Mutating a minibinder against a Zhouia acetyltransferase

The target is an acetyltransferase (GNAT) family protein from Zhouia: MKYLTDILKLSTLRTQDHRQLFQLMKQIYPPVYKHLWPDEGERYLNLLYNPENFKKELANPNSKYYLIWYGSEAIGILRVLLNEALHECNDIKSVKLQRIYLSPSVQGKGIGKQLIQWVEKEFCSQQETILWLEAMDTQQAALNFYQKMEFEIVNHFKFNSEFMKDEYRGMYTMVKKIKK

The starting binder is: MSILEELKALIDENFEEKKQNQLRAVANIAKLSGKHEEIMREFIEHLRSGGAGDKERVKEIARKMLKAFLAS

Structure prediction before any mutation:
Amino acid sequence: MKYLTDILKLSTLRTQDHRQLFQLMKQIYPPVYKHLWPDEGERYLNLLYNPENFKKELANPNSKYYLIWYGSEAIGILRVLLNEALHECNDIKSVKLQRIYLSPSVQGKGIGKQLIQWVEKEFCSQQETILWLEAMDTQQAALNFYQKMEFEIVNHFKFNSEFMKDEYRGMYTMVKKIKK
Amino acid sequence: MSILEELKALIDENFEEKKQNQLRAVANIAKLSGKHEEIMREFIEHLRSGGAGDKERVKEIARKMLKAFLAS
Repeated sequence: MKYLTDILKLSTLRTQDHRQLFQLMKQIYPPVYKHLWPDEGERYLNLLYNPENFKKELANPNSKYYLIWYGSEAIGILRVLLNEALHECNDIKSVKLQRIYLSPSVQGKGIGKQLIQWVEKEFCSQQETILWLEAMDTQQAALNFYQKMEFEIVNHFKFNSEFMKDEYRGMYTMVKKIKK
Repeated sequence: MSILEELKALIDENFEEKKQNQLRAVANIAKLSGKHEEIMREFIEHLRSGGAGDKERVKEIARKMLKAFLAS
């Protein structure tokens, strides 16, 4: 268990945690994201959070994957990819915030900020690092949050998915330089 | 037309969409450094000479752009 505060904690996801992970994502993803998909995200959830994909993701040594706990309640997930470059330059230290999903029930508690600060300290503190993410261009609250956290937009592109509604496929690439 | 806009146009003309997205992002990152002009000119000259297929040279120029950002 990794403690960010007395009440905010992370536990490393393991293979036996798959059922808990899937049930959590079925609860917290659709209220925020079902409008992106004609099937309300059912195919997305089954594609990304099936047992075989989860096992593959855990086998990646650069994958750092956590349940987020607020008190005794699991309220989200965090996945960080170490050595994940924007471009094929492997000697530039780059870290991707690949997944950060929080229950709507914990909005307004500063949890997102605490998580990003923890990631910076945990994975980006030993050398200069590019911390980066991809965010949907229609998620204004998330974009405002990342800009407040000093991320800057460096690209705008269209996500290639036949299953997502066309008007929601726009994505920003955002970066933050972390100095030692 | 700015040097950044000129470079982006050449990237769009010379690379497939996935690589275009990566290289456009790297160019914008270099712009954030404020020390990007010479590196962008180097890339423009390389692409205009037909060098897009030289993957190692393209990678090295992209590396210079990312390092300029980190150093700034």

All structures and binding outcomes described here are computer predictions, not measurements.

Round 1 tries V26H in the binder's second helix, where the valine rests against the target's H87. The variant comes out behind the starting design in the prediction. The new histidine still meets H87, but binder L23 loses that contact, and binder K59 leaves the target's C89. A larger, polar ring may disturb the fit along this target loop.

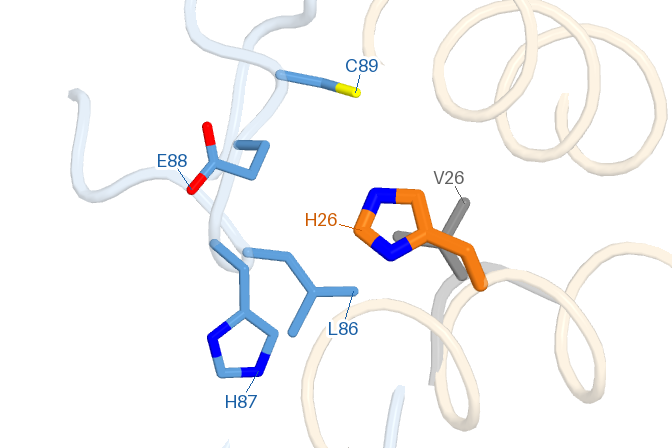
V26H beside target L86, H87, E88 and C89, with the old side chain gray, the new one orange and target residues blue. The close-ups each come from a single predicted structure, whose polar contacts are dashed; the text follows the consensus of the predictions, so the two can differ.

Round 2 combines N21M, A62K, L66Y and F69E. Binder N21 touches the target's N155 and F157, A62 meets H87, L66 lies against C89, I92 and I130, and F69 covers I130, V175 and K177. This set is predicted to impair binding severely, and no reliable bound arrangement emerges. Placing a charge against greasy I130 and V175 is a plausible cause, though any of the mutations could contribute.

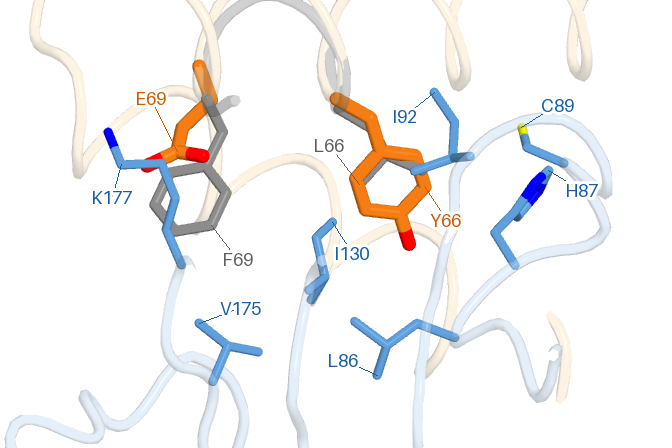
L66Y and F69E, overlaid on the earlier design's pose, with target L86, H87, C89, I92, I130, V175 and K177.

Round 3 tests N21Y alone. The binder's asparagine makes a backbone hydrogen bond with the target's N155 and leans on F157. The variant scores about level with the starting design and is not kept. Tyrosine preserves both interactions, which suggests that the identity of this side chain matters little.

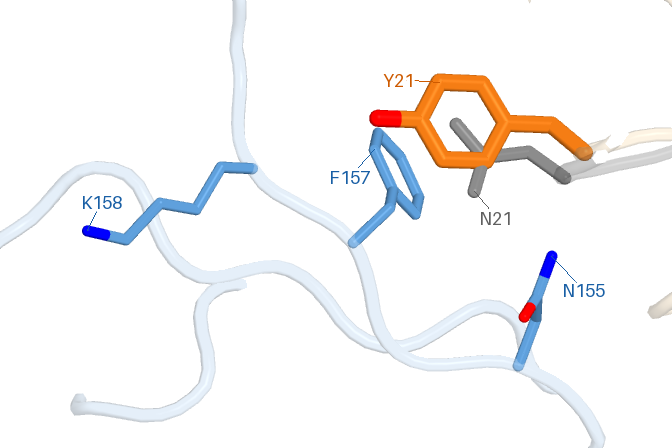
N21Y with target N155, F157 and K158.

Round 4 makes K8L, N21R and L32F. Binder K8, in the first helix, has no lasting contact with the target, N21 sits by the target's N155 and F157, and L32 touches E152. The variant is predicted to bind worse. The new residues keep the same partners, while binder A25 slips off the target's N155 and L70 off T129. These small changes do not single out a cause.

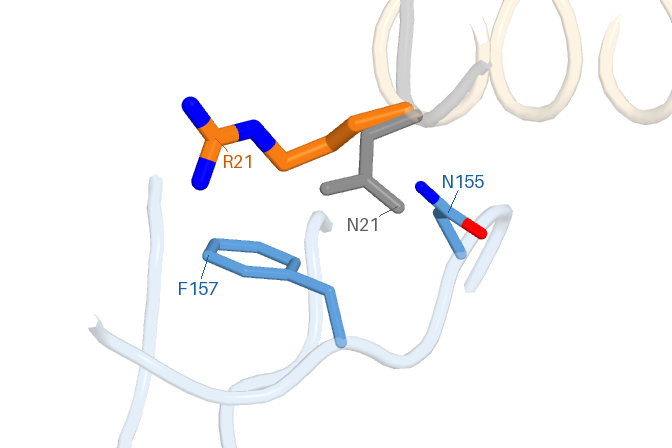
N21R with target N155 and F157.

In round 5, F69G removes the ring in the binder's fourth helix that lies across the target's I130, V175 and K177. The design scores below the best so far. Glycine retains the backbone hydrogen bond to K177, and binder N21 and R24 gain hydrogen bonds to the target's N155, but the ring's packing is gone. The new polar contacts apparently cannot make up for uncovering a hydrophobic patch.

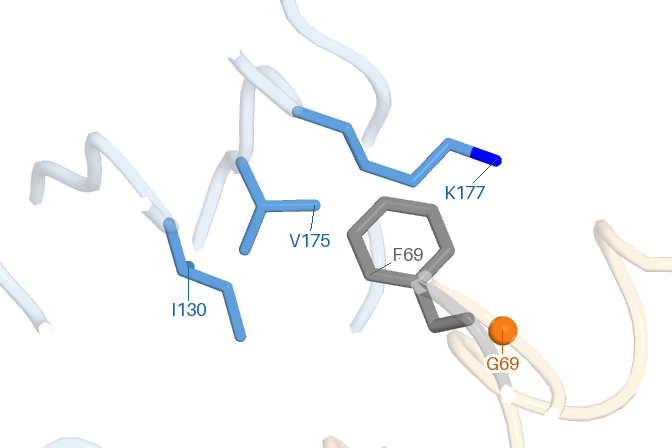
F69G with target I130, V175 and K177.

Round 6 puts threonine at the same site, F69T, again replacing the ring over the target's I130, V175 and K177. It comes out far behind in the prediction. Only the backbone bond to K177 survives here, and binder L66 also loses the target's I130. Like glycine, threonine seems too small to cover the patch, although the contacts do not clearly explain why it costs more.

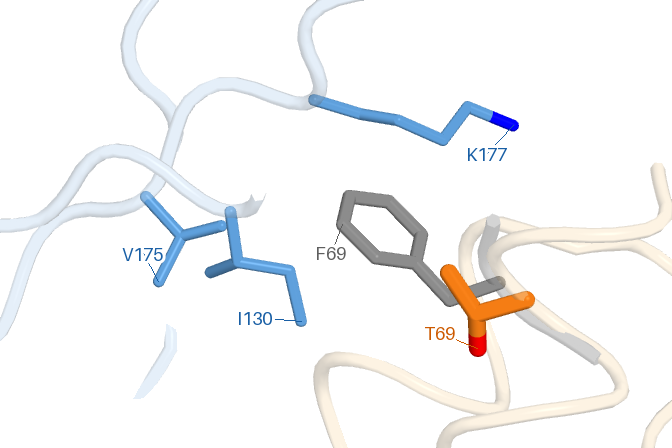
F69T with target I130, V175 and K177.

Round 7 brings together L23F, L66F and S72Q. Binder L23 touches the target's H87, L66 meets C89, I92 and I130, and the terminal S72 hydrogen-bonds to K177 and K179. Predicted binding is much worse. F23 stays on H87, F66 trades C89 for L86 and H87, and Q72 loses the bonds to K177. Binder L70 also comes away from the target's I130. Crowding by the rings or a loosened tail could be responsible.

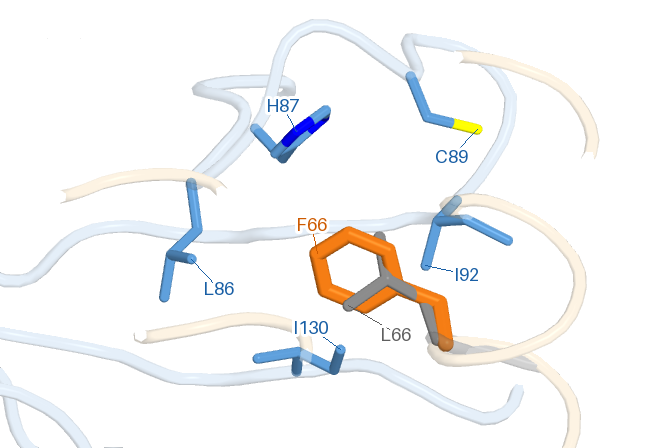
L66F with target L86, H87, C89, I92 and I130.

Round 8 tries N21R, K59R and F69W. Binder N21 adjoins the target's N155 and F157, K59 touches C89, and F69 covers I130, V175 and K177. The prediction is essentially unchanged, so the starting design stays. R21 keeps its partners, R59 hydrogen-bonds to the backbone of the target's E88, and W69 extends its reach to K176. Binder L70, however, loses the target's T129 and I130, so gains and losses may cancel.

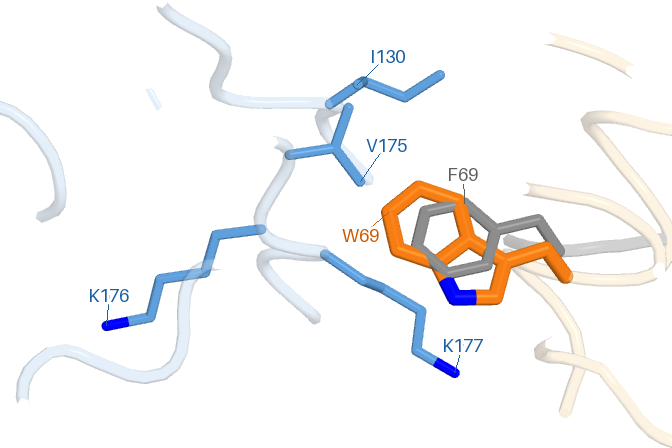
F69W with target I130, V175, K176 and K177.

Round 9 makes Q22I, R63K and K67Q. Binder Q22 rests on the target's H87, R63 forms a salt bridge with D91 and touches I92, and K67 also touches I92. The variant scores far below the best design so far, and its position on the target is uncertain. Lysine keeps a positive charge but lacks arginine's broad hydrogen-bonding group, which may matter at D91, though that mutation is not tested alone.

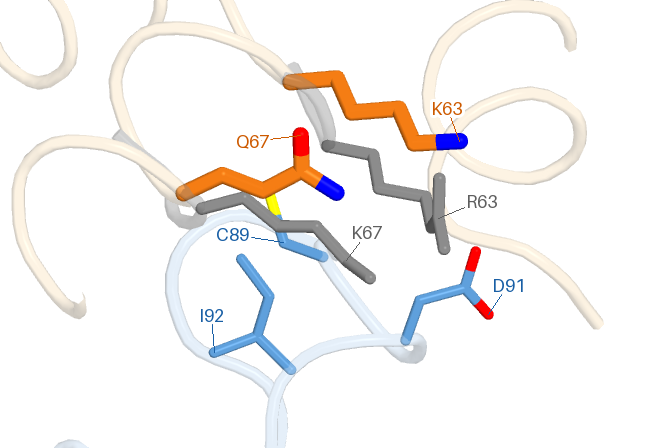
R63K and K67Q with target C89, D91 and I92.

Round 10 tests I29Y, at a second-helix position that nestles against the target's strand residues V154 and V175. This mutation is predicted to impair binding greatly. No dependable complex is found, so there are no new contacts to read. The likely explanation is that a space suited to compact isoleucine cannot take a long ring with a polar tip.

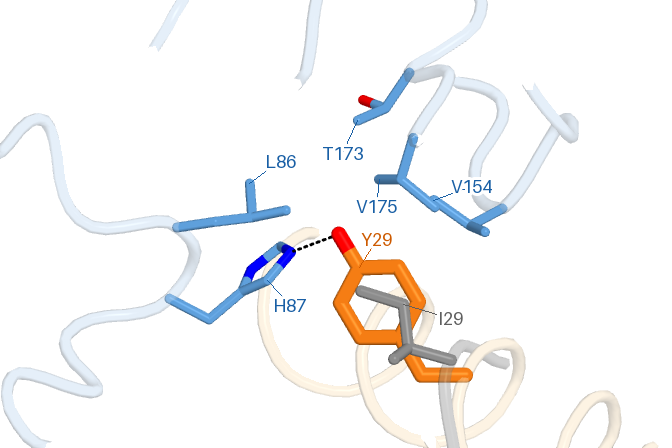
I29Y with target L86, H87, V154, T173 and V175.

Round 11 combines Q22D, R24N and L66V. Binder Q22 contacts the target's H87, R24 only grazes V154 and N155, and L66 spans C89, I92 and I130. The result falls far behind in the prediction. D22 hardly reaches H87, N24 remains peripheral, and V66 keeps I92 and I130 but loses C89. Shortening these side chains probably weakens the hold on the target's loop.

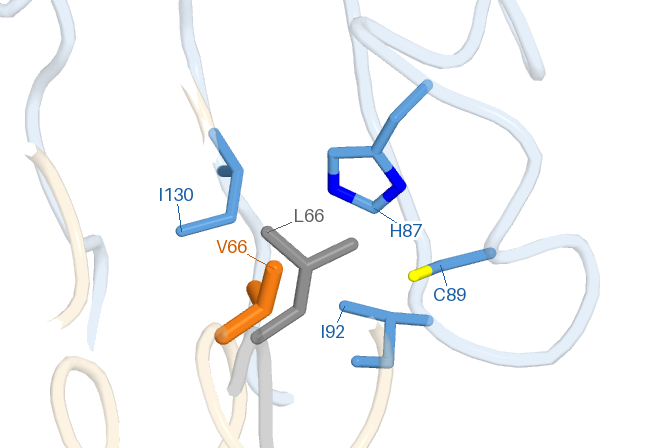
L66V with target H87, C89, I92 and I130.

Round 12 tries Q22E, K59R and F69W, where the binder's old residues touch the target's H87, its C89 and the patch around V175, respectively. The variant is predicted to bind better and becomes the best design so far, with all three mutations carried forward. E22 hydrogen-bonds to H87, R59 adds a salt bridge to its backbone bond with E88, and W69 covers the patch and K176. Round 8 shared K59R and F69W without a gain, so the difference may come from adding Q22E or leaving out N21R.

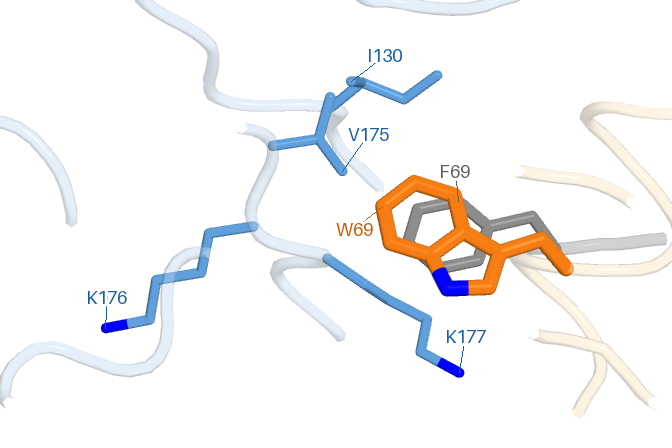
F69W with target I130, V175, K176 and K177.

Round 13 adds K19E, N21R, L32K and K67R. In the current design, binder K19 just brushes the target's H87, N21 meets N155 and F157, L32 touches E152, and K67 touches I92. The variant comes out ahead in the prediction, and all four mutations are kept. K32 forms a salt bridge with E152 and reaches V154, while R67 forms one with D91. E19 takes over the hydrogen bond to H87 from binder E22, which now lies against the target's L86 and H87, and R21 keeps its partners. Better charge pairing is a reasonable explanation, but the credit cannot be divided.

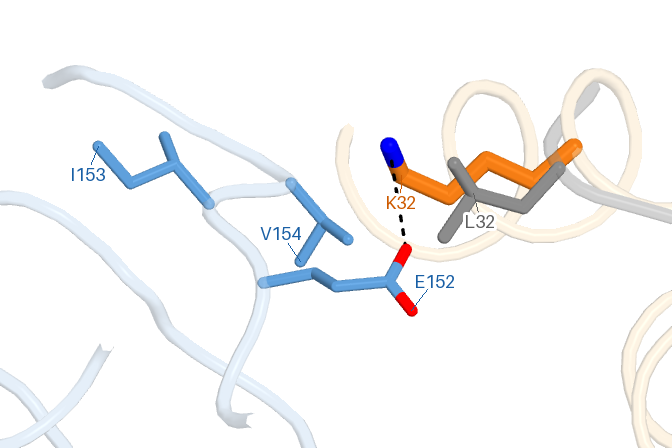
L32K with target E152, I153 and V154.

Round 14 makes R24G, N28L, R67L and A71D. Binder R24 skims the target's V154 and N155, N28 hydrogen-bonds to the backbone of V154, R67 pairs with D91, and A71 lies at the fringe near K179. The variant scores far below the best design so far. The leucines still touch V154 and I92 but cannot make the hydrogen bond or salt bridge, and D71 puts a negative charge near the target's E128. Glycine may also weaken the helix, so several costs could be adding up.

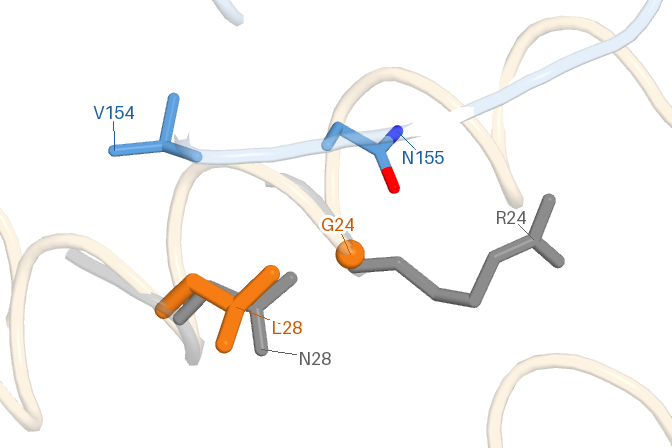
N28L and R24G with target V154 and N155.

Round 15 tries I29W, replacing the binder isoleucine seated against the target's V154 and V175. Predicted binding drops sharply, and the binder can no longer be placed with confidence. Since tyrosine has the same effect, bulk is the likely problem: a large ring here may hold the helix away from the target's strands.

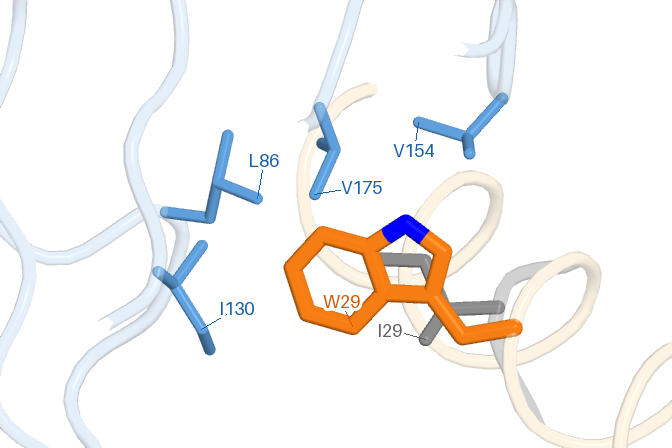
I29W with target L86, I130, V154 and V175.

Round 16 tests A25T, where the binder's alanine touches the target's N155. The mutation is predicted to improve binding and is carried forward. Threonine hydrogen-bonds to N155, with the other contacts unchanged. Its hydroxyl probably accounts for the gain, giving a polar neighbor a partner while adding little bulk.

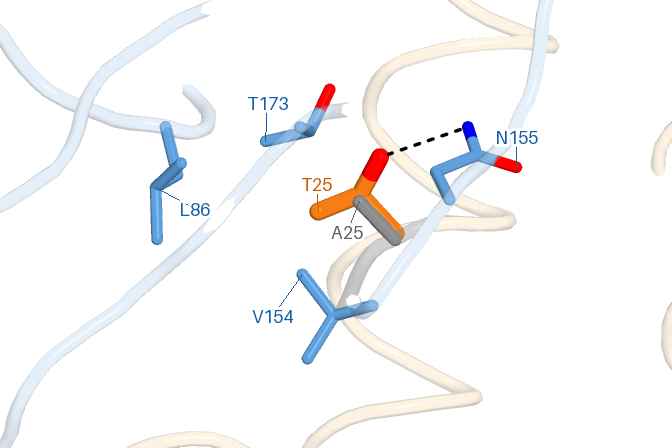
A25T with target L86, V154, N155 and T173.

Round 17 makes L23M, changing a binder leucine that leans on the target's H87. The design comes out behind in the prediction and is set aside. Methionine touches the same histidine, so the contacts offer no explanation, though its more flexible chain may cost more to hold in place.

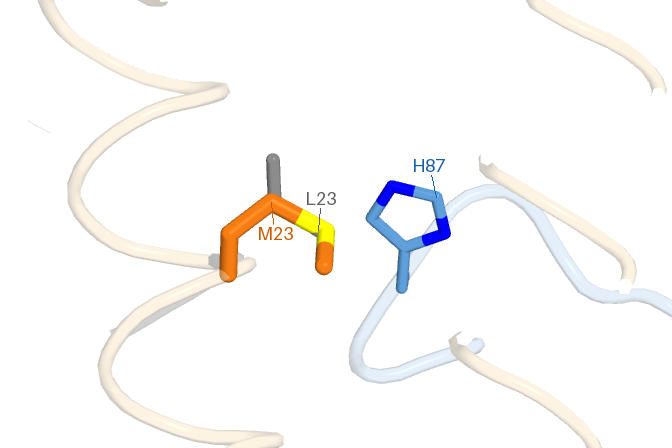
L23M with target H87.

Round 18 tries L70E in the binder's fourth helix, where leucine lies against the target's E128, I130 and K177. The variant is predicted to bind far worse. Glutamate loses I130 and K177 and sits close to the like-charged E128, while binder R63 loses the target's I92 and L66 loses I130. Repulsion and lost hydrophobic packing together probably loosen this helix.

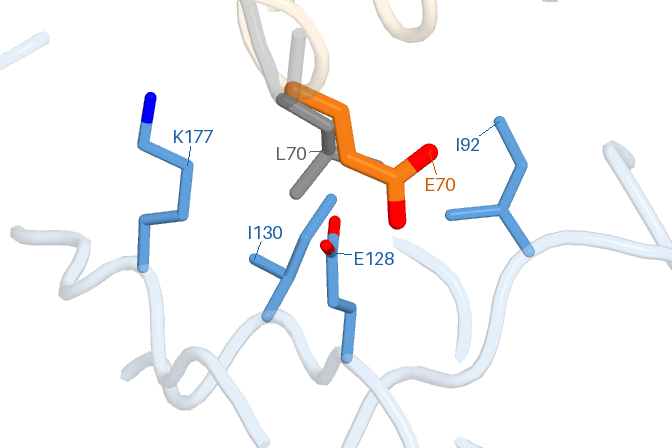
L70E with target I92, E128, I130 and K177.

The best design overall is the one from round 16, which carries K19E, N21R, Q22E, A25T, L32K, K59R, K67R and F69W. It scores far above the start and has a confidently predicted interface.

Its sequence is: MSILEELKALIDENFEEKEQRELRTVANIAKKSGKHEEIMREFIEHLRSGGAGDKERVREIARKMLRAWLAS

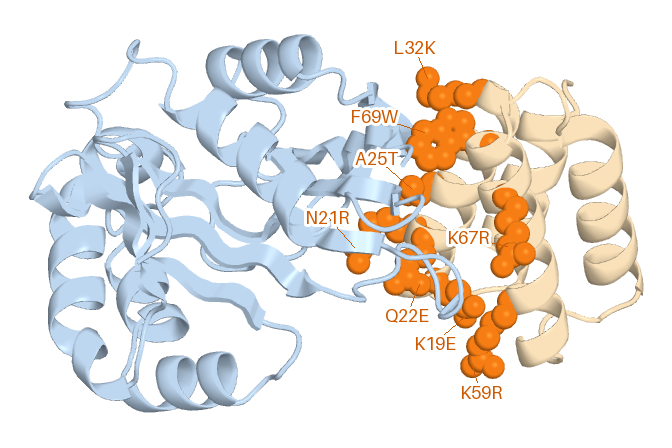
The final complex, with the target pale blue, the binder pale orange and side chains that differ from the start as orange spheres.

The predictions favor a binder whose second and fourth helices cover the target's hydrophobic patch at I92, I130, V154 and V175 with well-sized side chains. That means compact isoleucine at binder position 29, a large aromatic at 69 and leucine at 70. Leucine at 66 also looks worth keeping, although it is only ever changed alongside other residues.

Around that core, they favor complementary polar groups. Binder R59 pairs with the target's E88, R63 and R67 with D91, and K32 with E152, while T25 and N28 hydrogen-bond to the target's N155 and the backbone of V154. The target's H87 is surrounded by binder E19, E22, L23 and A62. Among these polar choices, only T25 has a benefit shown in isolation. Binder position 21 appears tolerant.

The predictions argue against large rings at binder position 29, small residues at 69, histidine at 26, methionine at 23 and negative charge near the target's E128.